The target is dihydrofolate reductase from Ichthyocystis.

Target sequence: MLSMIACCSRNRVIGRDGKIPWRLPADLSFFKRKTMGSAVLMGRFTWESLGGYILSGRDMVVVTSLPKSMSPSGVNFVSSPEDAVILVNGAKPIFIMGGARLYAWGLIYAKDLFLTEIHEDYEGDVVFPALTDSWYECSREEGSEPYFEHKFDFVHYHNRSPLPVCGGRR

Starting binder sequence: DNAEQAYVLYDLASEHGLFSDKIAFIILDVVDETPVETVKGLIDAFKNGEDPKEVLERLKKLYEENQ

Predicted structure:
């Protein structure tokens, strides 16, 4: 099972200067609950923003051109998102956690998107890509964070027509 | 309450220029896995003007102990 998980502003910002622009523990708690026991797939810049932090209870997979011999303990380097799917080999769910290039790939191949939508505009330099016509909203639940000044929802989108990963190999 | 404590720690770390995505994940795990009274002690240390970097190191040590 291949999914995406993200949090974006009303104007679709997901990052600013290599950081999450908001302070929203409820979203990180949701992320932890959804991804626990799964593989999490990220690009090199997302992995670098974690500063070497290992997400407890998740298998960390990083798409990078760096050699596998350079991967730190507890992290798996792969050269492509397709190789991450091969590495996990159906043993557990995979969640794409960013950045924008992996989300764009995931719009083609993932079955599900868990998108937290904040009801305010933020400044940022990275945005979540626009959903294609195959994606539709399955559910929407109002989030709660007593000290966060904006409303937000946890939204679940489903892809009607995910392409098979590795379907082009010959 | 755990949600309030996480938000307060995010805000305090940010005020002192110490907030990062790494620290956000660490704070969440510590708040989830550490007794409320111990987390309150960290919050009070920030508010009482203890060195923010030293308080952050105490938070990181709690995270490591919970692993």
């Amino acid at each position: 099972m291949l999914s995406m998980i993200a949090c974006c502003s009303r104007n679709r910002v997901i990052g600013r200067d290599g950081k999450i622009p908001w302070r929203l523990p409820a979203d990180l708690s949701f992320f932890k609950r959804k991804t626990m026991g799964s593989a999490v797939l990220m690009g090199r810049f997302t992995w670098e923003s974690l500063g070497g932090y290992i997400l407890s209870g998740r298998d960390m997979v990083v798409v990078t051109s760096l050699p596998k011999s350079m991967s730190p303990s507890g992290v798996n380097f792969v050269s492509s998102p397709e190789d991450a799917v091969i590495l996990v080999n159906g043993a557990k769910p995979i969640f794409i956690m960013g950045g924008a290039r992996l989300y764009a790939w995931g719009l083609i191949y993932a079955k599900d998107l868990f998108l937290t939508e904040i009801h305010e505009d933020y400044e940022g330099d990275v945005v979540f890509p626009a959903l294609t016509d195959s994606w539709y909203e399955c559910s929407r639940e109002e989030g709660s964070e007593p000290y966060f000044e904006h409303k937000f929802d946890f939204v679940h989108y489903h892809n009607r027509s995910p392409l098979p990963v590795c379907g082009g190999r010959r | 309450d755990n949600a309030e404590q996480a938000y307060v720690l995010y805000d305090l770390a940010s005020e002192h220029g110490l907030f990062s995505d790494k620290i956000a994940f660490i704070i969440l795990d510590v708040v989830d896995e550490t007794p409320v009274e111990t987390v309150k002690g960290l919050i009070d240390a920030f508010k009482n003007g203890e060195d923010p970097k030293e308080v952050l190191e105490r938070l990181k040590k709690l995270y490591e102990e919970n692993q």

Every structure and every effect on binding described here is predicted by computation, not measured.

## Mutant 1: position 22

The edit is K to V at position 22, in the binder's second helix. K22 lies against target L50, G51 and Y53 and hydrogen-bonds to the G51 backbone. Computed binding goes down, so the starting sequence remains the working design. The mutant cannot be placed reliably on the target. Valine probably lacks the reach of lysine, and its side chain cannot donate a hydrogen bond.

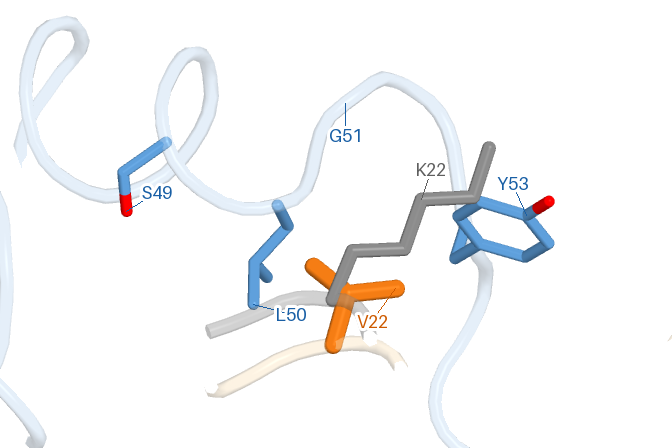
K to V at position 22, with the old side chain gray, the new one orange, and target S49, L50, G51 and Y53 blue. Only one of the repeated predictions is pictured each time, with dashes for its possible hydrogen bonds; the description keeps to bonds found in a majority of the models.

## Mutant 2: positions 22 and 29

K to W at position 22 replaces the same lysine, while D to I at position 29 replaces an aspartate that forms a salt bridge with target K32 and a hydrogen bond with target Y53. The calculation strongly disfavors the pair and finds no dependable binding mode. Losing polar groups at both sites is a plausible cause.

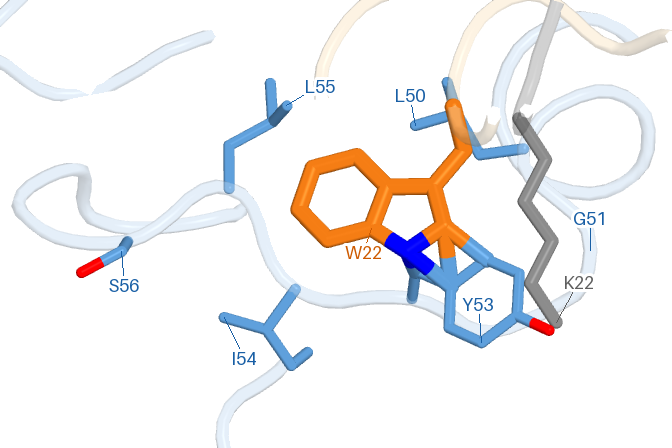
K to W at position 22, near target L50, G51 and Y53 to S56.

## Mutant 3: positions 3 and 21

The edits are A to P at position 3 and D to E at position 21. A3, in the first helix, grazes target E145; D21, in the second, contacts target K19 and I20 and hydrogen-bonds to the I20 backbone. Computed binding hardly moves, and neither edit is kept. The longer glutamate bonds to target S49 instead, perhaps an even trade, while proline stays marginal.

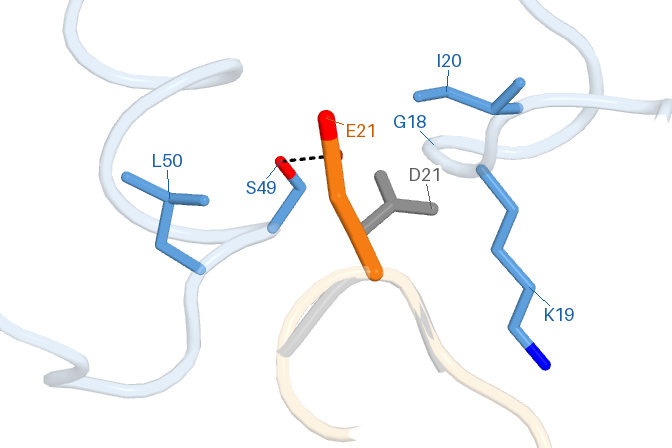
D to E at position 21, near target K19, I20 and S49.

## Mutant 4: positions 4 and 22

E to P at position 4 accompanies K to E at position 22. Binder E4 touches and hydrogen-bonds to target Y147, and K22 bonds to target G51. This mutant is disfavored, and its placement is uncertain. Neither proline nor charged glutamate can make the bond its predecessor made, so either could be responsible.

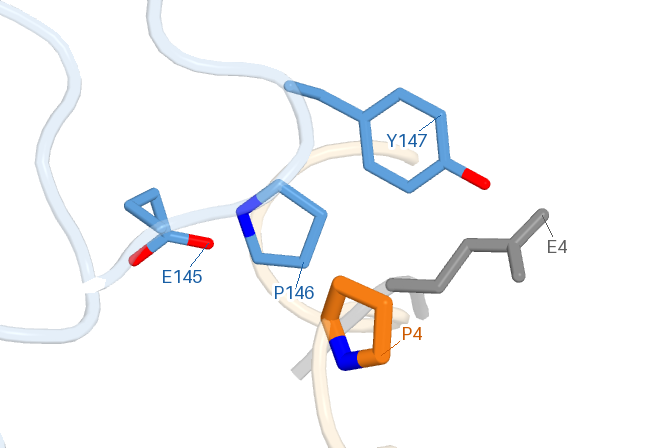
E to P at position 4, overlaid on the working design's pose, near target E145, P146 and Y147.

## Mutant 5: positions 3 and 19

A to G at position 3 trims the side chain near target E145, and F to M at position 19 changes a loop residue resting against target R23. Computed binding is essentially unchanged, and the working design stands. Glycine makes no lasting contact, and binder D11 loses its salt bridge to R23 while D21 gains one. Methionine still meets R23, suggesting that this contact does not require a ring.

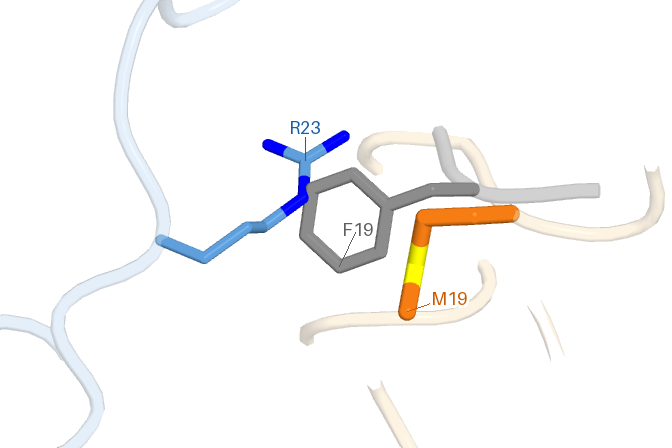
F to M at position 19, beside target R23.

## Mutant 6: position 21

D to N at position 21 removes the charge from the residue beside target K19 and I20. Computed binding rises sharply, and the mutant becomes the working design. N21 retains those contacts and adds hydrogen bonds to target S49 and the G18 backbone, while binder Y7 gains contact with target E145. An amide can donate as well as accept hydrogen bonds, which may suit the target's loop backbone in this version of the binder.

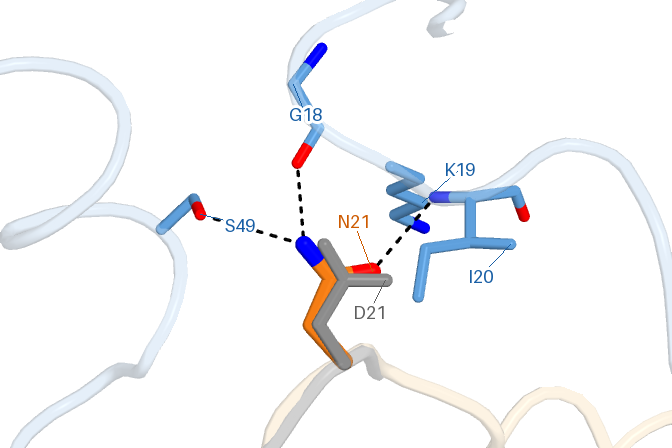
D to N at position 21, among target G18, K19, I20 and S49.

## Mutant 7: positions 28 and 63

The edits are L to I at position 28 and Y to K at position 63. The leucine, in the second helix, touches target L28 and S29; the tyrosine, in the fourth, touches target Y53. The calculation favors the pair, and both are carried forward. Isoleucine contacts target P25 and L28, while lysine stays against Y53 and hydrogen-bonds to target S56. Binder E33 also gains a salt bridge to target K32. Either altered packing or added polar contacts could explain the gain.

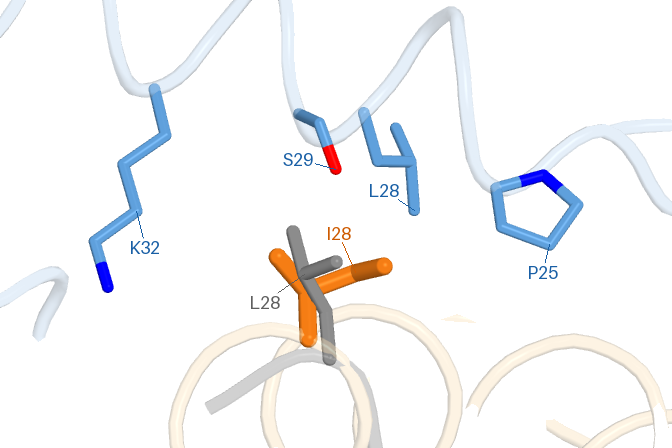
L to I at binder position 28, near target P25, L28, S29 and K32.

## Mutant 8: positions 6 and 29

A to R at position 6 enlarges a residue touching target P25, and D to E at position 29 lengthens the partner of target K32 and Y53. Computed binding falls steeply. Arginine still touches P25, but glutamate leaves K32 for target S56 and R58, and binder K22 loses its hold on target G51. The longer side chains may unsettle neighboring interactions, so new bonds need not mean a net gain.

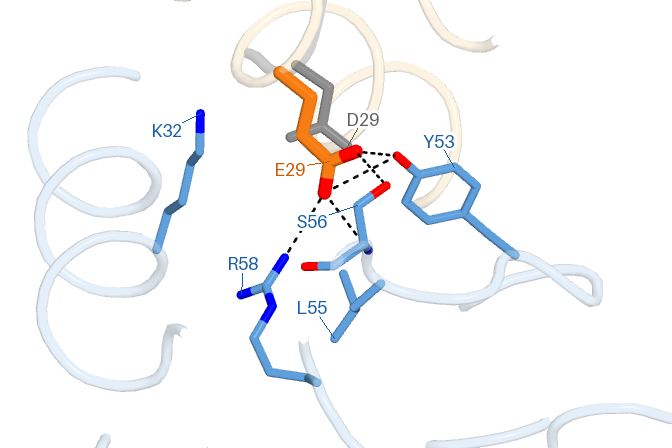
D to E at position 29, near target K32, Y53, S56 and R58.

## Mutant 9: position 32

D to Y at position 32 replaces another second-helix aspartate paired with target K32. The edit is disfavored. Tyrosine rests against target S29 and the salt bridge disappears, suggesting that complementary charge is worth more here than a larger surface.

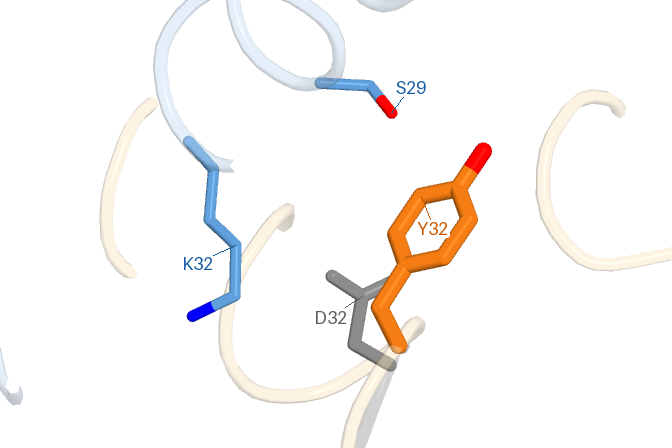
D to Y at position 32, near target S29 and K32.

## Mutant 10: position 21

N to D at position 21 restores the original acid in place of the amide bonded to target G18, I20 and S49. Computed binding stays about level, and the working design keeps N21. The G18 and S49 bonds vanish, while binder K22 gains contact with target L50. These contacts do not explain why reversing a large gain costs so little; asparagine's advantage may depend on the surrounding sequence.

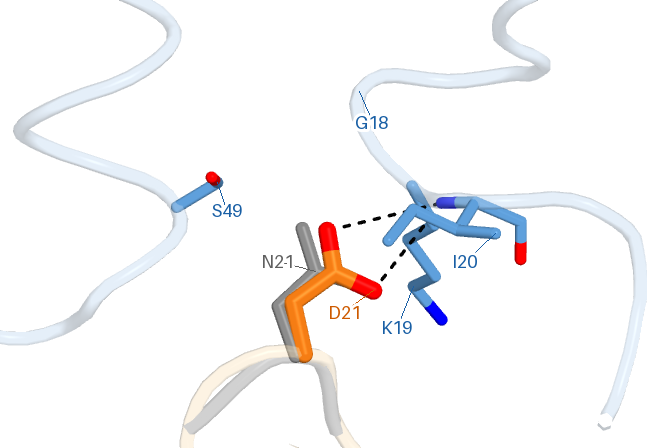
N to D at position 21, among target G18, K19, I20 and S49.

## Mutant 11: positions 3 and 10

Two first-helix edits come together: A to Y at position 3 and Y to M at position 10. A3 only brushes target E145, whereas Y10 lies against target R23 and P25. Computed binding goes up, and both edits enter the working design. Methionine preserves the R23 and P25 contacts. Y3 reaches target A26 and S29 and hydrogen-bonds to S29 and R33. This added patch is a plausible source of the gain, though the edits are not tested separately.

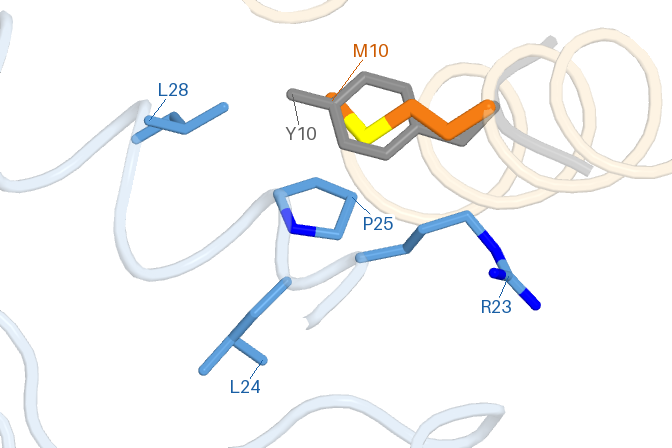
Y to M at position 10, near target R23, L24, P25 and L28.

## Mutant 12: positions 3 and 63

Y to A at position 3 removes the ring beside target A26, S29 and R33, and K to Y at position 63 replaces the lysine bonded to target S56. The calculation disfavors this double reversion. Alanine cannot reach the patch, and Y63 bonds to the target's I54 backbone instead of S56. The result fits a useful role for Y3 without isolating it.

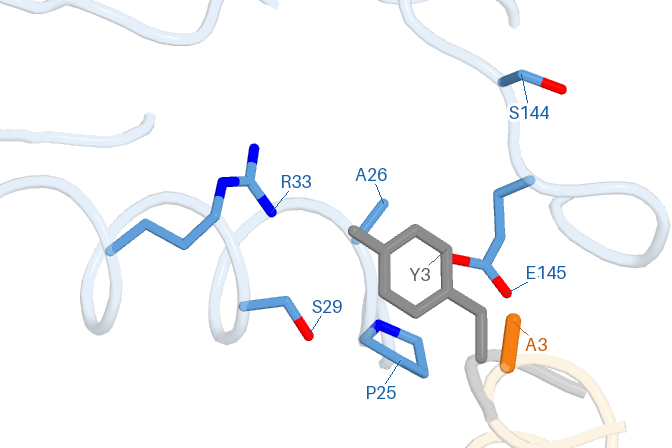
Y to A at position 3, near target A26, S29, R33 and E145.

## Mutant 13: position 33

E to D at position 33 shortens a second-helix residue that now only skims target K32. There is no appreciable change in computed binding, and E33 stays. Aspartate makes no persistent contact, so this position probably contributes little.

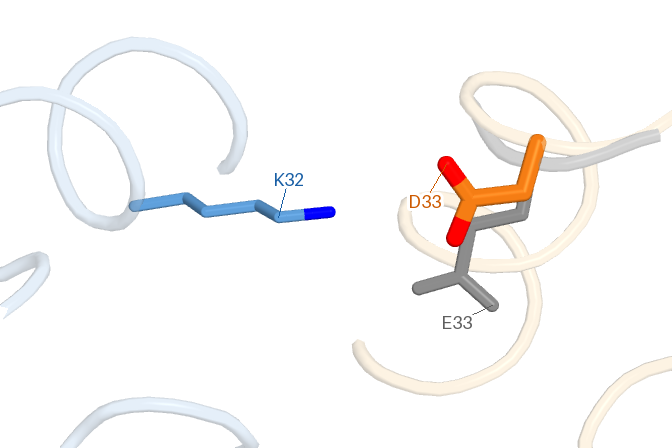
E to D at position 33, near target K32.

## Mutant 14: positions 21 and 29

N to H at position 21 is combined with D to I at position 29. N21 bonds to target G18, I20 and S49, and D29 to target K32 and Y53. Computed binding drops greatly, and no trustworthy pose emerges. Histidine may fit poorly, and isoleucine cannot replace the aspartate's polar bonds; their separate costs are unknown.

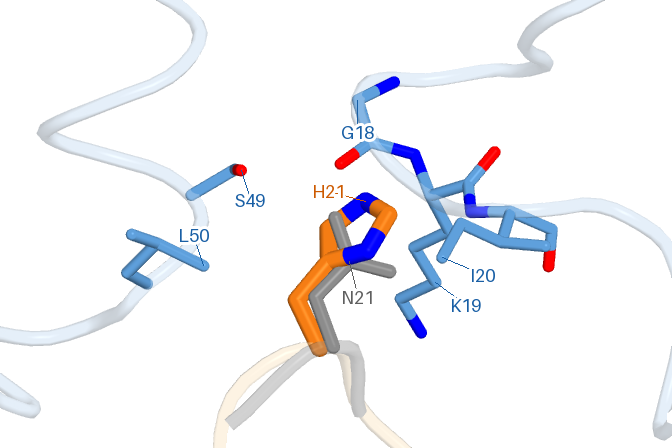
N to H at position 21, overlaid on the working design's pose, near target G18, I20 and S49.

## Mutant 15: positions 7 and 63

The edits are Y to R at position 7 and K to Y at position 63. Y7, in the first helix, contacts target R23, P25 and Y147 and bonds to the Y147 backbone; K63 meets target Y53 and S56. The calculation shows no clear preference, so neither edit is adopted. Arginine bonds to the R23 and Y147 backbones, perhaps offsetting repulsion from R23's positive charge. Y63 touches and hydrogen-bonds to target Y53.

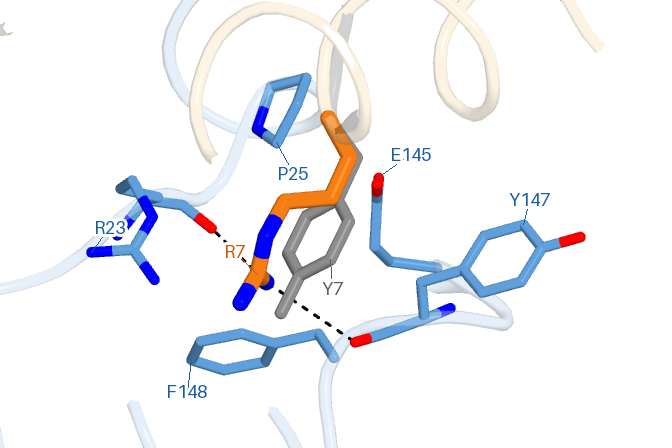
Y to R at position 7, near target R23, P25 and Y147.

## Mutant 16: positions 7 and 10

Y to L at position 7 replaces the tyrosine bonded to target Y147, and M to W at position 10 enlarges the residue against target R23 and P25. The mutant is heavily disfavored and is set aside. Leucine loses the backbone bond. Tryptophan adds contacts with target L24 and L28, but binder S14 and F19 lose touch with R23, suggesting that its bulk may displace its neighbors.

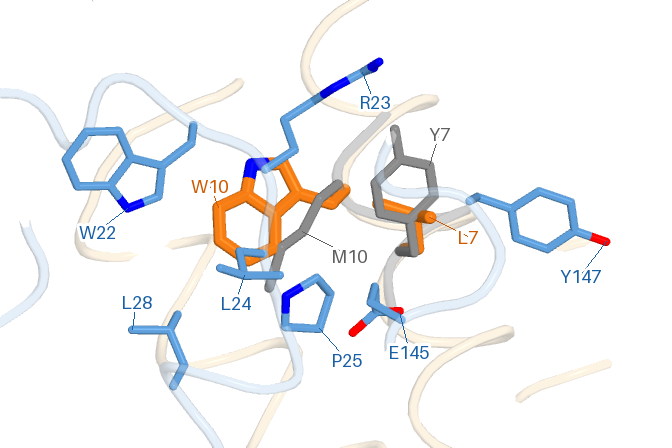
Y to L at position 7 and M to W at position 10, near target R23, L24, P25, L28 and Y147.

## What the predictions favor

The best design overall is mutant 11, whose computed binding is far above that of the start. It carries Y3, M10, N21, I28 and K63.

Final binder sequence: DNYEQAYVLMDLASEHGLFSNKIAFIIIDVVDETPVETVKGLIDAFKNGEDPKEVLERLKKLKEENQ

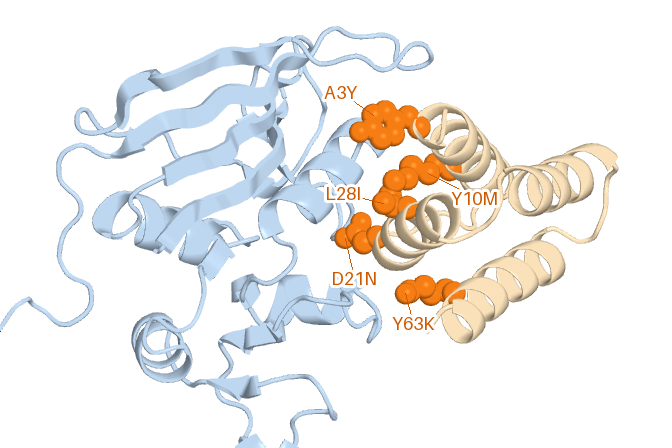
The final complex, with the target pale blue, the binder pale orange and side chains that differ from the start as orange spheres.

In the binder's first helix, the predictions favor tyrosine at position 3, reaching target S29 and R33, together with methionine at position 10. Position 7 appears to suit a long hydrogen-bond donor that reaches the target's Y147 backbone. Binder D11, S14 and F19 surround target R23.

In the second helix, the favored pattern is a compact polar residue at position 21, with asparagine matching or beating aspartate, lysine at 22, and aspartates at 29 and 32 facing target K32. Binder F25 and I26 supply hydrophobic contact around target Y53, though neither is varied. Isoleucine at 28 is favored jointly with lysine at 63.

The predictions argue against trading the salt bridge at position 32 for a ring, and against replacing K22. Every mutant that alters D29, or pairs L7 with W10, also loses much computed binding, although those warnings rest on combined edits.